# Refining a minibinder against a Paracoccaceae arylesterase

The target, an arylesterase from Paracoccaceae (possibly a single domain of it): MAEKVHLIAFGDSLTSGWGLLDHEGFVPQLRNWMAAEGEDVRIVLSGVSGETTAGGLARLDWALSDELQGIILELGGNDILRGIPPDEARTNLAAMLEICRQRGLEVLLVGMPVAANYGPDYQAEFAAIWPDLAAEFGVALYPNFLAALGDAPAEVVRFMQEDGIHPNAEGVRLIVADIGPEVRALVARIRAK

The starting binder, 63 residues long: GKEAEKIFKQLVDYIGEAVEHLSKQSKSLDSPINKEAYDWDAEFYGKNIQKIIDAYLKAKAEE

A model of the two together, with the target as the first chain:
């Protein structure tokens, strides 16, 4: 019987399940999805609503304990909402990935859509952060946390809360079903070490 | 700024995170998976809070 794999879900309001009942959130739904797929994993919930990449970097060492083997790293959305310079967010995410590398953690890096609010140069520069860092550090990438919700605005709005920023419970279900295979791949990489 | 003051703010924020998640989870212990997750998260936060408290007290003593 394979040993239990220990993961941390480390991120912002999308990880914390802001605005949702506990069982509706990303991490509780992902736990259930993984169990239904036959995976023996523990996923620690470490999401802080409103957290930026700077905030995540500041608390990462406190959140990492010796038994953790992998991380689902989901930050950057609040940097985008605040218009934080892409180079600053890149520096913070790179620092977090270096901490993960030094600790021997397997990583699933999670990106998100970048709105055009701050212009196309901002949008392109920020959107490049996740694939560039994934390549640089040799870690797996889930490029867009919200991609499973659809392409058309009418499709997407059905799965969002009233704020238009956070997915509702059904939206989270779709996201979990889409990212779940990547989390299974993360587990497989941990077991292969 | 003083190292102890930095650690104290981190401690306060981390306790807030723990309370938010554990209190929410405690209302949804209706399946074996959710009960196990609660126990795991409680142990995780408890260990980490103690680690931060110890670091704070050490930093404070050096002032």
């Amino acid at each position: 019987m394979a040993e239990k794999v220990h993961l941390i879900a480390f991120g912002d309001s999308l990880t914390s399940g802001w605005g949702l009942l506990d069982h509706e959130g990303f991490v509780p739904q992902l736990r259930n999805w993984m169990a239904a797929e036959g995976e023996d994993v523990r996923i620690v919930l470490s999401g802080v609503s409103g957290e930026t990449t700077a905030g995540g970097l500041a608390r990462l060492d406190w959140a990492l304990s010796d038994e953790l083997q992998g991380i689902i790293l989901e930050l950057g959305g609040n940097d985008i909402l605040r218009g934080i310079p892409p180079d600053e967010a890149r520096t913070n995410l790179a620092a977090m990935l270096e901490i993960c590398r030094q600790r021997g953690l397997e990583v699933l890096l999670v990106g998100m859509p970048v709105a055009a609010n701050y212009g196309p140069d901002y949008q392109a520069e920020f959107a490049a952060i996740w694939p560039d860092l994934a390549a640089e550090f040799g870690v797996a990438l889930y490029p867009n946390f919200l991609a499973a919700l659809g392409d058309a605005p009418a499709e997407v709005v059905r799965f969002m809360q009233e704020d238009g920023i956070h997915p509702n419970a059904e939206g989270v279900r779709l996201i979990v079903a889409d990212i779940g295979p990547e989390v299974r791949a993360l587990v497989a990489r941990i077991r292969a070490k | 700024g003083k190292e102890a003051e930095k650690i104290f703010k981190q401690l306060v924020d981390y306790i807030g995170e723990a309370v938010e998640h554990l209190s929410k989870q405690s209302k949804s212990l209706d399946s074996p998976i959710n009960k196990e997750a609660y126990d795991w998260d409680a142990e995780f936060y408890g260990k980490n809070i103690q680690k931060i408290i110890d670091a704070y007290l050490k930093a404070k003593a050096e002032e």

The site spans a target strand, R42 to G47, and its surroundings. These include a helical patch bearing R59 and W62, the backbone from S16 to L20, and the charged side chains of K4, D22 and R31. The binder meets this surface with two helices and their connecting loop.

All structures and outcomes here are computed, by evaluating predicted interfaces, and none is measured. Each variant makes its swaps in the template, the best design so far, and is compared with it.

## 1. E17K

E17K is predicted to be severely damaging and is dropped. In the binder's first helix, E17 forms a salt bridge with target R59, hydrogen-bonds to S46 and rests against V48. The lysine variant cannot be placed reliably, plausibly because its positive charge would face R59.

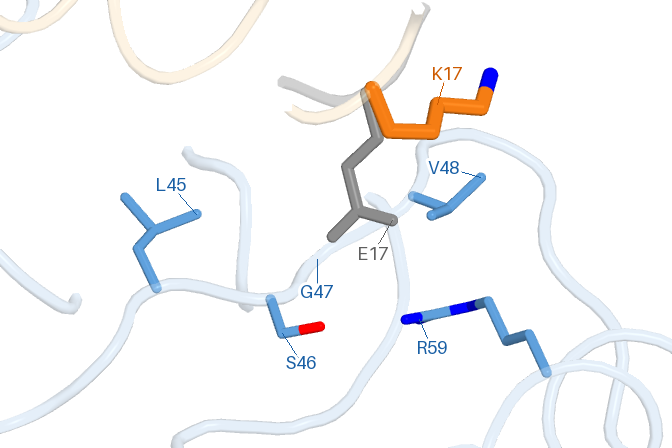
E17K, with the old side chain gray, the new one orange, and target residues including S46, V48 and R59 blue. These views use one predicted model apiece and draw its polar contacts as dashes; the discussion ignores those that don't recur across predictions.

## 2. K51L

K51L ranks far lower, so the template stands. From the second helix, K51 lies against target W62 and hydrogen-bonds to the L64 backbone. Leucine's side chain cannot donate such a bond, which may be why no convincing complex emerges.

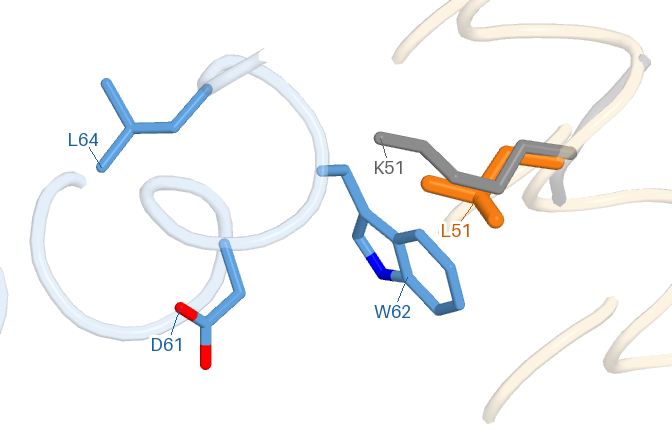
K51L laid onto the earlier design's pose, beside target D61, W62 and L64.

## 3. K24R

K24R is expected to enhance affinity and enters the template. K24, in the first helix, hydrogen-bonds to the backbone of target G17 and L20 and touches L21 and D22. Arginine gives up that packing but keeps the bonds and also reaches the S16 backbone. Its broad guanidinium group, rich in hydrogen-bond donors, probably suits this cluster of carbonyls.

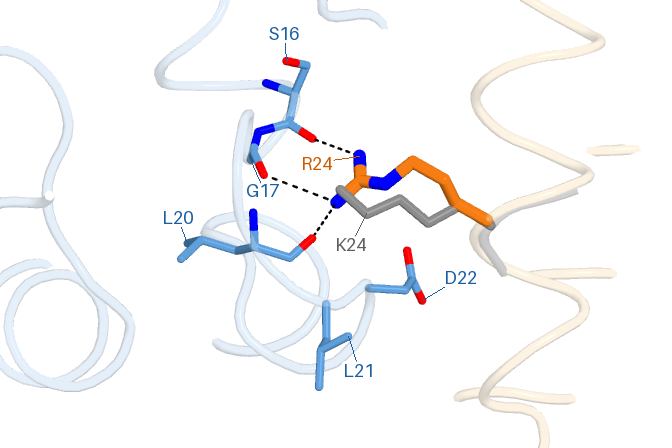
K24R with target S16, G17, L20, L21 and D22.

## 4. S28R

The calculation strongly disfavors S28R, and serine stays. In the template, this loop residue hydrogen-bonds to target D22. Arginine might seem a natural partner for aspartate, yet the variant's placement becomes uncertain. Perhaps the loop sits too close for a long side chain.

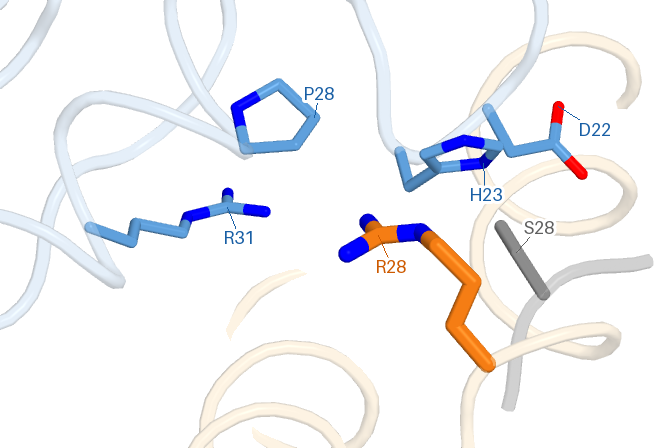
S28R near target D22, H23, P28 and R31.

## 5. F44V+K51R

F44V+K51R is predicted to be highly advantageous and becomes the template. Binder F44 touches target I8, V44 and A63, whereas the smaller valine touches only V44. Further along the second helix, K51 bonds to the backbone of target W62 and L64; arginine bonds to that of D61 and W62, despite the nearby positive charge of R103.

Elsewhere, binder Y14 and N48 gain contacts with target A63, and binder D41 with target V44. Removing the ring may let the helices settle closer, but neither swap can be credited separately.

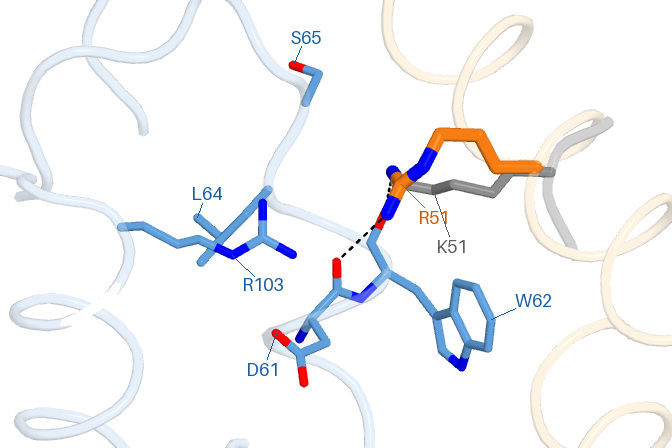
K51R with target D61, W62, L64 and R103.

## 6. E20Y+H21F

E20Y+H21F is expected to reduce affinity sharply and is set aside. In the first helix, E20 only grazes target S49, while H21 nestles against S16 and L45 and hydrogen-bonds to the G47 backbone. The variant has no dependable pose. Losing the histidine's bond is a reasonable suspect, though the added tyrosine could also interfere.

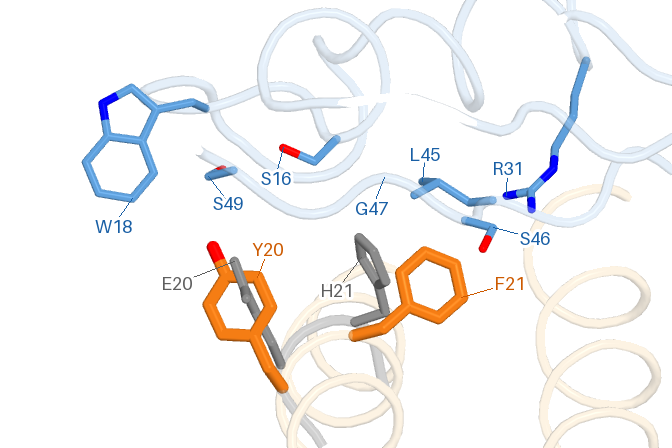
E20Y+H21F near target S16, L45, G47 and S49.

## 7. E17W+D41L

E17W+D41L ranks far below the template and is discarded. Each swap removes a salt bridge: binder E17 pairs with target R59, and binder D41, in the second helix, with R31. The resulting model is too uncertain to separate the cost of lost charges from that of tryptophan's bulk.

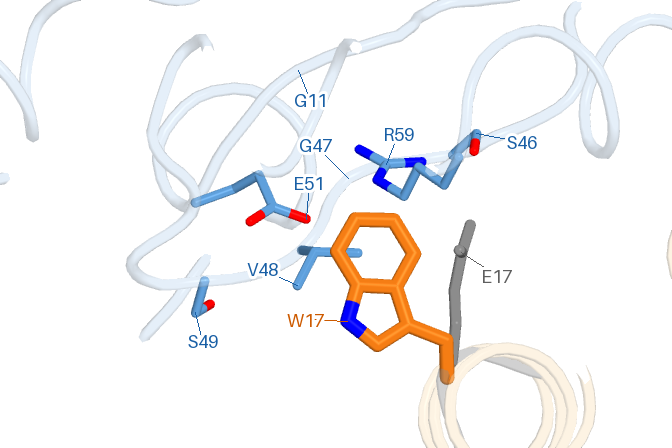
E17W laid onto the earlier design's pose, near target S46, V48, E51 and R59.

## 8. I33T+Y45F

I33T+Y45F is predicted to be strongly deleterious, and neither swap is kept. In the second helix, I33 leans on target N32, and Y45 hydrogen-bonds to the target's L45 backbone. Threonine offers less nonpolar surface, and phenylalanine lacks the hydroxyl. Either loss could explain why the binder finds no clear position.

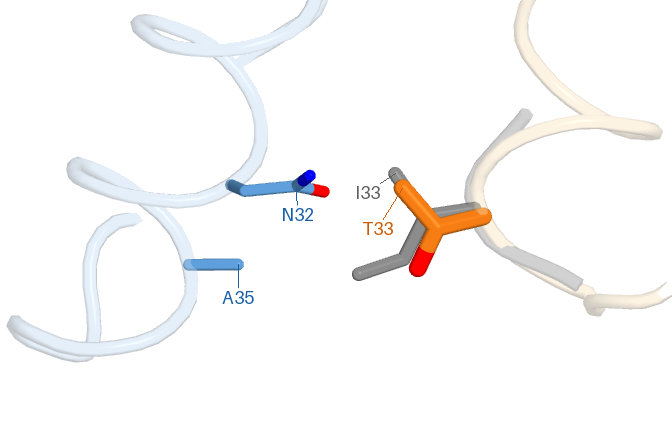
I33T beside target N32 and A35.

## 9. E17F+Q25Y

E17F+Q25Y is predicted to be neutral, leaving the template unchanged. Binder F17 lies against target S46 and V48 without glutamate's hydrogen bond or salt bridge. Later in the same helix, Q25 touches only target D22; tyrosine adds P28, L45 and a bond to the S16 backbone.

Binder D41 trades its contact with target V44 for a bond to the L45 backbone, while binder H21 and E36 lose contact with target S16 and K4, respectively. Gains and losses appear to cancel.

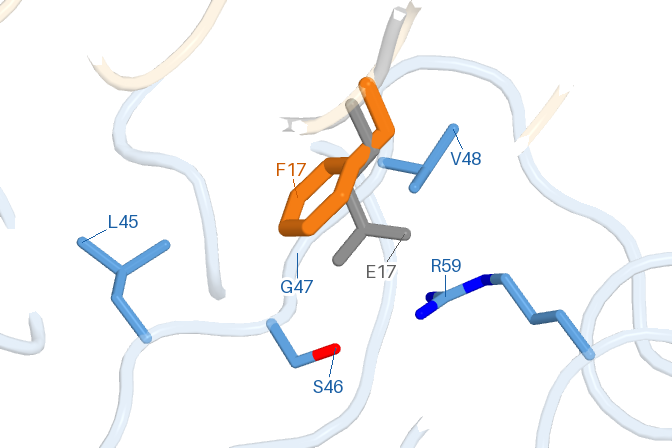
E17F with target S46, V48 and R59.

## 10. Q10D+E17L

Q10D+E17L ranks higher, and both swaps are carried forward. In the first helix, D10 keeps glutamine's hydrogen bond and packing with target W62 but loses its bond to the A58 backbone. Binder L17 retains only the contact with target V48.

These contacts do not explain the gain. One possibility is that leucine covers V48 without the cost of stripping water from a charged group.

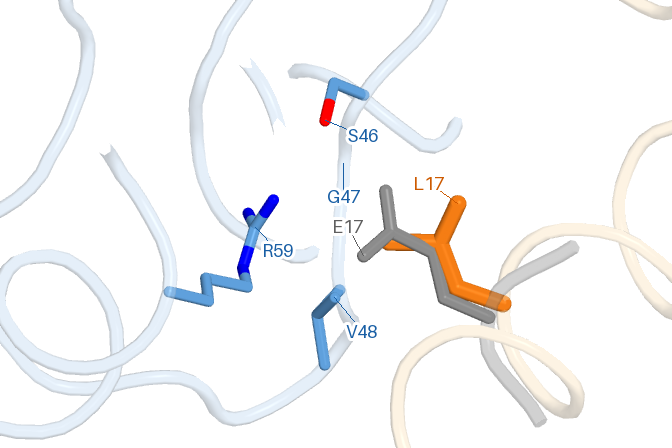
E17L with target S46, G47, V48 and R59.

## 11. S28R+I52M

S28R+I52M is heavily disfavored by the calculation and goes no further. Binder S28 touches and bonds to target D22, while I52, in the second helix, rests on target W62. The variant yields no trustworthy arrangement. S28R alone had the same effect earlier, so little can be concluded about methionine.

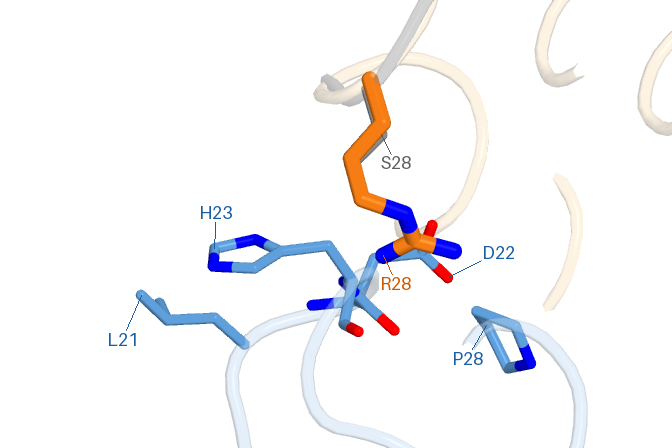
S28R laid onto the earlier design's pose, near target L21, D22, H23 and P28.

## 12. L17E+S28R

A large drop in affinity is expected for L17E+S28R, so the template holds. Binder E17 recovers its bond to target S46 and its salt bridge with R59. R28 touches target D22 without serine's hydrogen bond, and binder N48 stops packing against A63. The restored salt bridge evidently cannot rescue this combination, and both swaps may contribute to the drop.

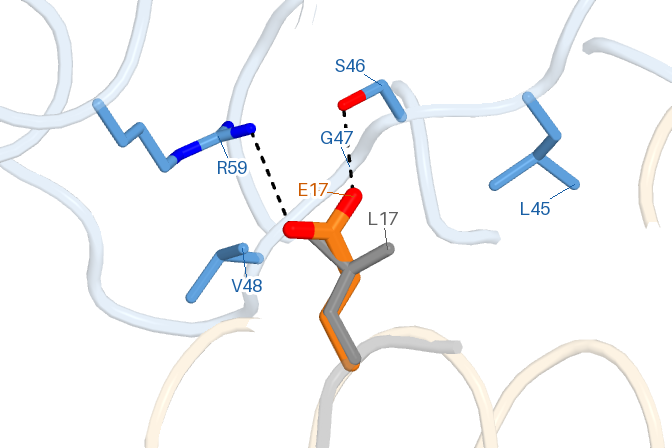
L17E with target S46, V48 and R59.

## 13. L17E+W40F

L17E+W40F ranks much lower and is not adopted. E17 again regains its polar contacts with target S46 and R59. In the second helix, W40 lies across target K4, H6 and R42; phenylalanine leaves K4 and picks up V44 and E67. Binder R51 gains a bond to the target's L64 backbone, while S28 and I33 lose packing against target D22 and A35. This variant alone cannot show which swap is responsible.

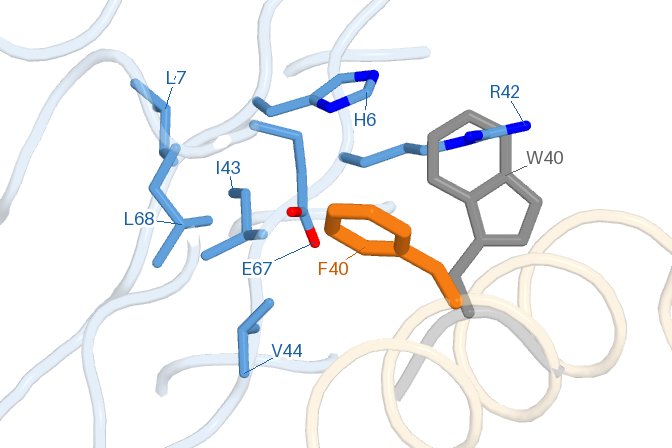
W40F near target H6, R42, V44 and E67.

## 14. W40F

W40F alone is predicted to be tolerated, with no clear gain, so tryptophan stays. The smaller ring keeps target H6 and R42 and exchanges K4 for I43, V44 and E67. Binder Y45 gains contact with target V44, and R51 bonds to the L64 backbone.

By comparison, L17E is the likely source of the previous variant's drop. At least alongside binder D10 and F40, the calculation prefers leucine to the salt-bridging glutamate.

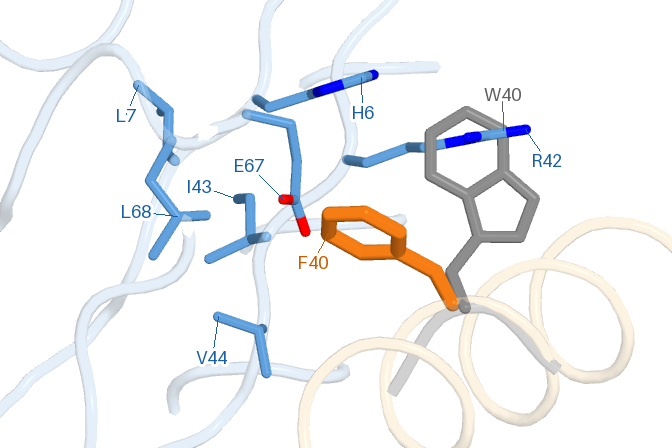
W40F with target H6, R42, I43, V44 and E67.

## 15. R24L

R24L is predicted to be very damaging, and arginine is retained. Leucine cannot reproduce its hydrogen bonds to the backbone of target S16, G17 and L20, and the modelled binder loses its well-defined seat. This suggests that position 24 acts as a polar anchor.

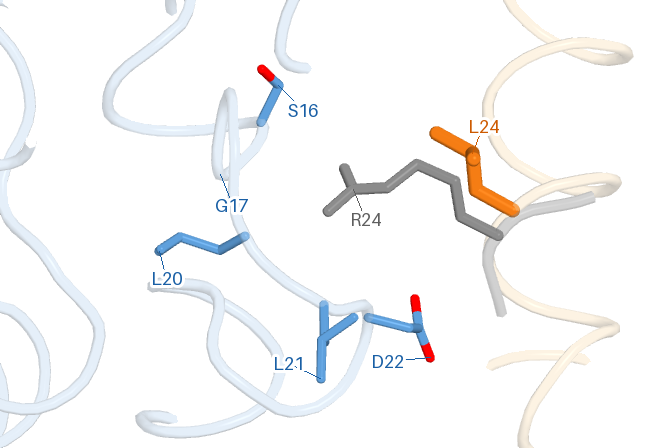
R24L with target S16, G17, L20, L21 and D22.

## The resulting design

The best design is variant 10, which carries Q10D+E17L+K24R+F44V+K51R. It ranks far above the start and has a confidently predicted interface.

Its sequence: GKEAEKIFKDLVDYIGLAVEHLSRQSKSLDSPINKEAYDWDAEVYGKNIQRIIDAYLKAKAEE

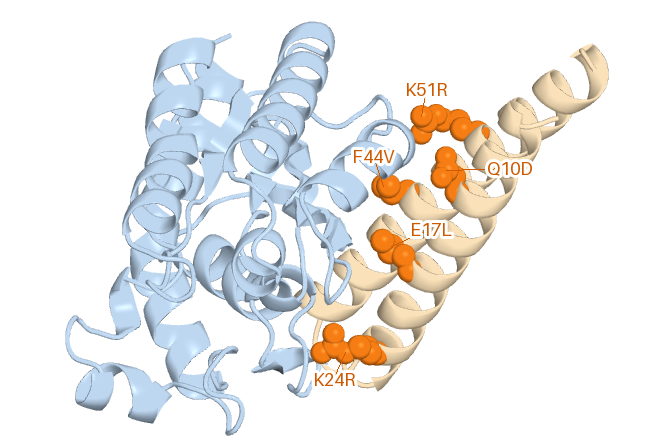
The whole final complex, with the target pale blue, the binder pale orange and the side chains that differ from the start as orange spheres.

## What this target wants

The predictions favor side chains that hydrogen-bond to the target's backbone. Arginine at binder position 24 is the clearest case, and position 51 also appears to need a long donor. Binder H21 and Y45 make backbone bonds too, and D41 pairs with target R31, although the evidence for keeping these three comes from paired swaps.

For packing, the favored design places L17 on target V48, valine at 44 (introduced with R51) on target V44, and I7, D10, I52 and A55 around target W62. Either tryptophan or phenylalanine serves at binder position 40.

The predictions argue against leucine at binder positions 24 or 51, lysine at 17, and arginine in place of the small serine at 28. A return to glutamate at 17 also looks unfavorable, despite the salt bridge it restores.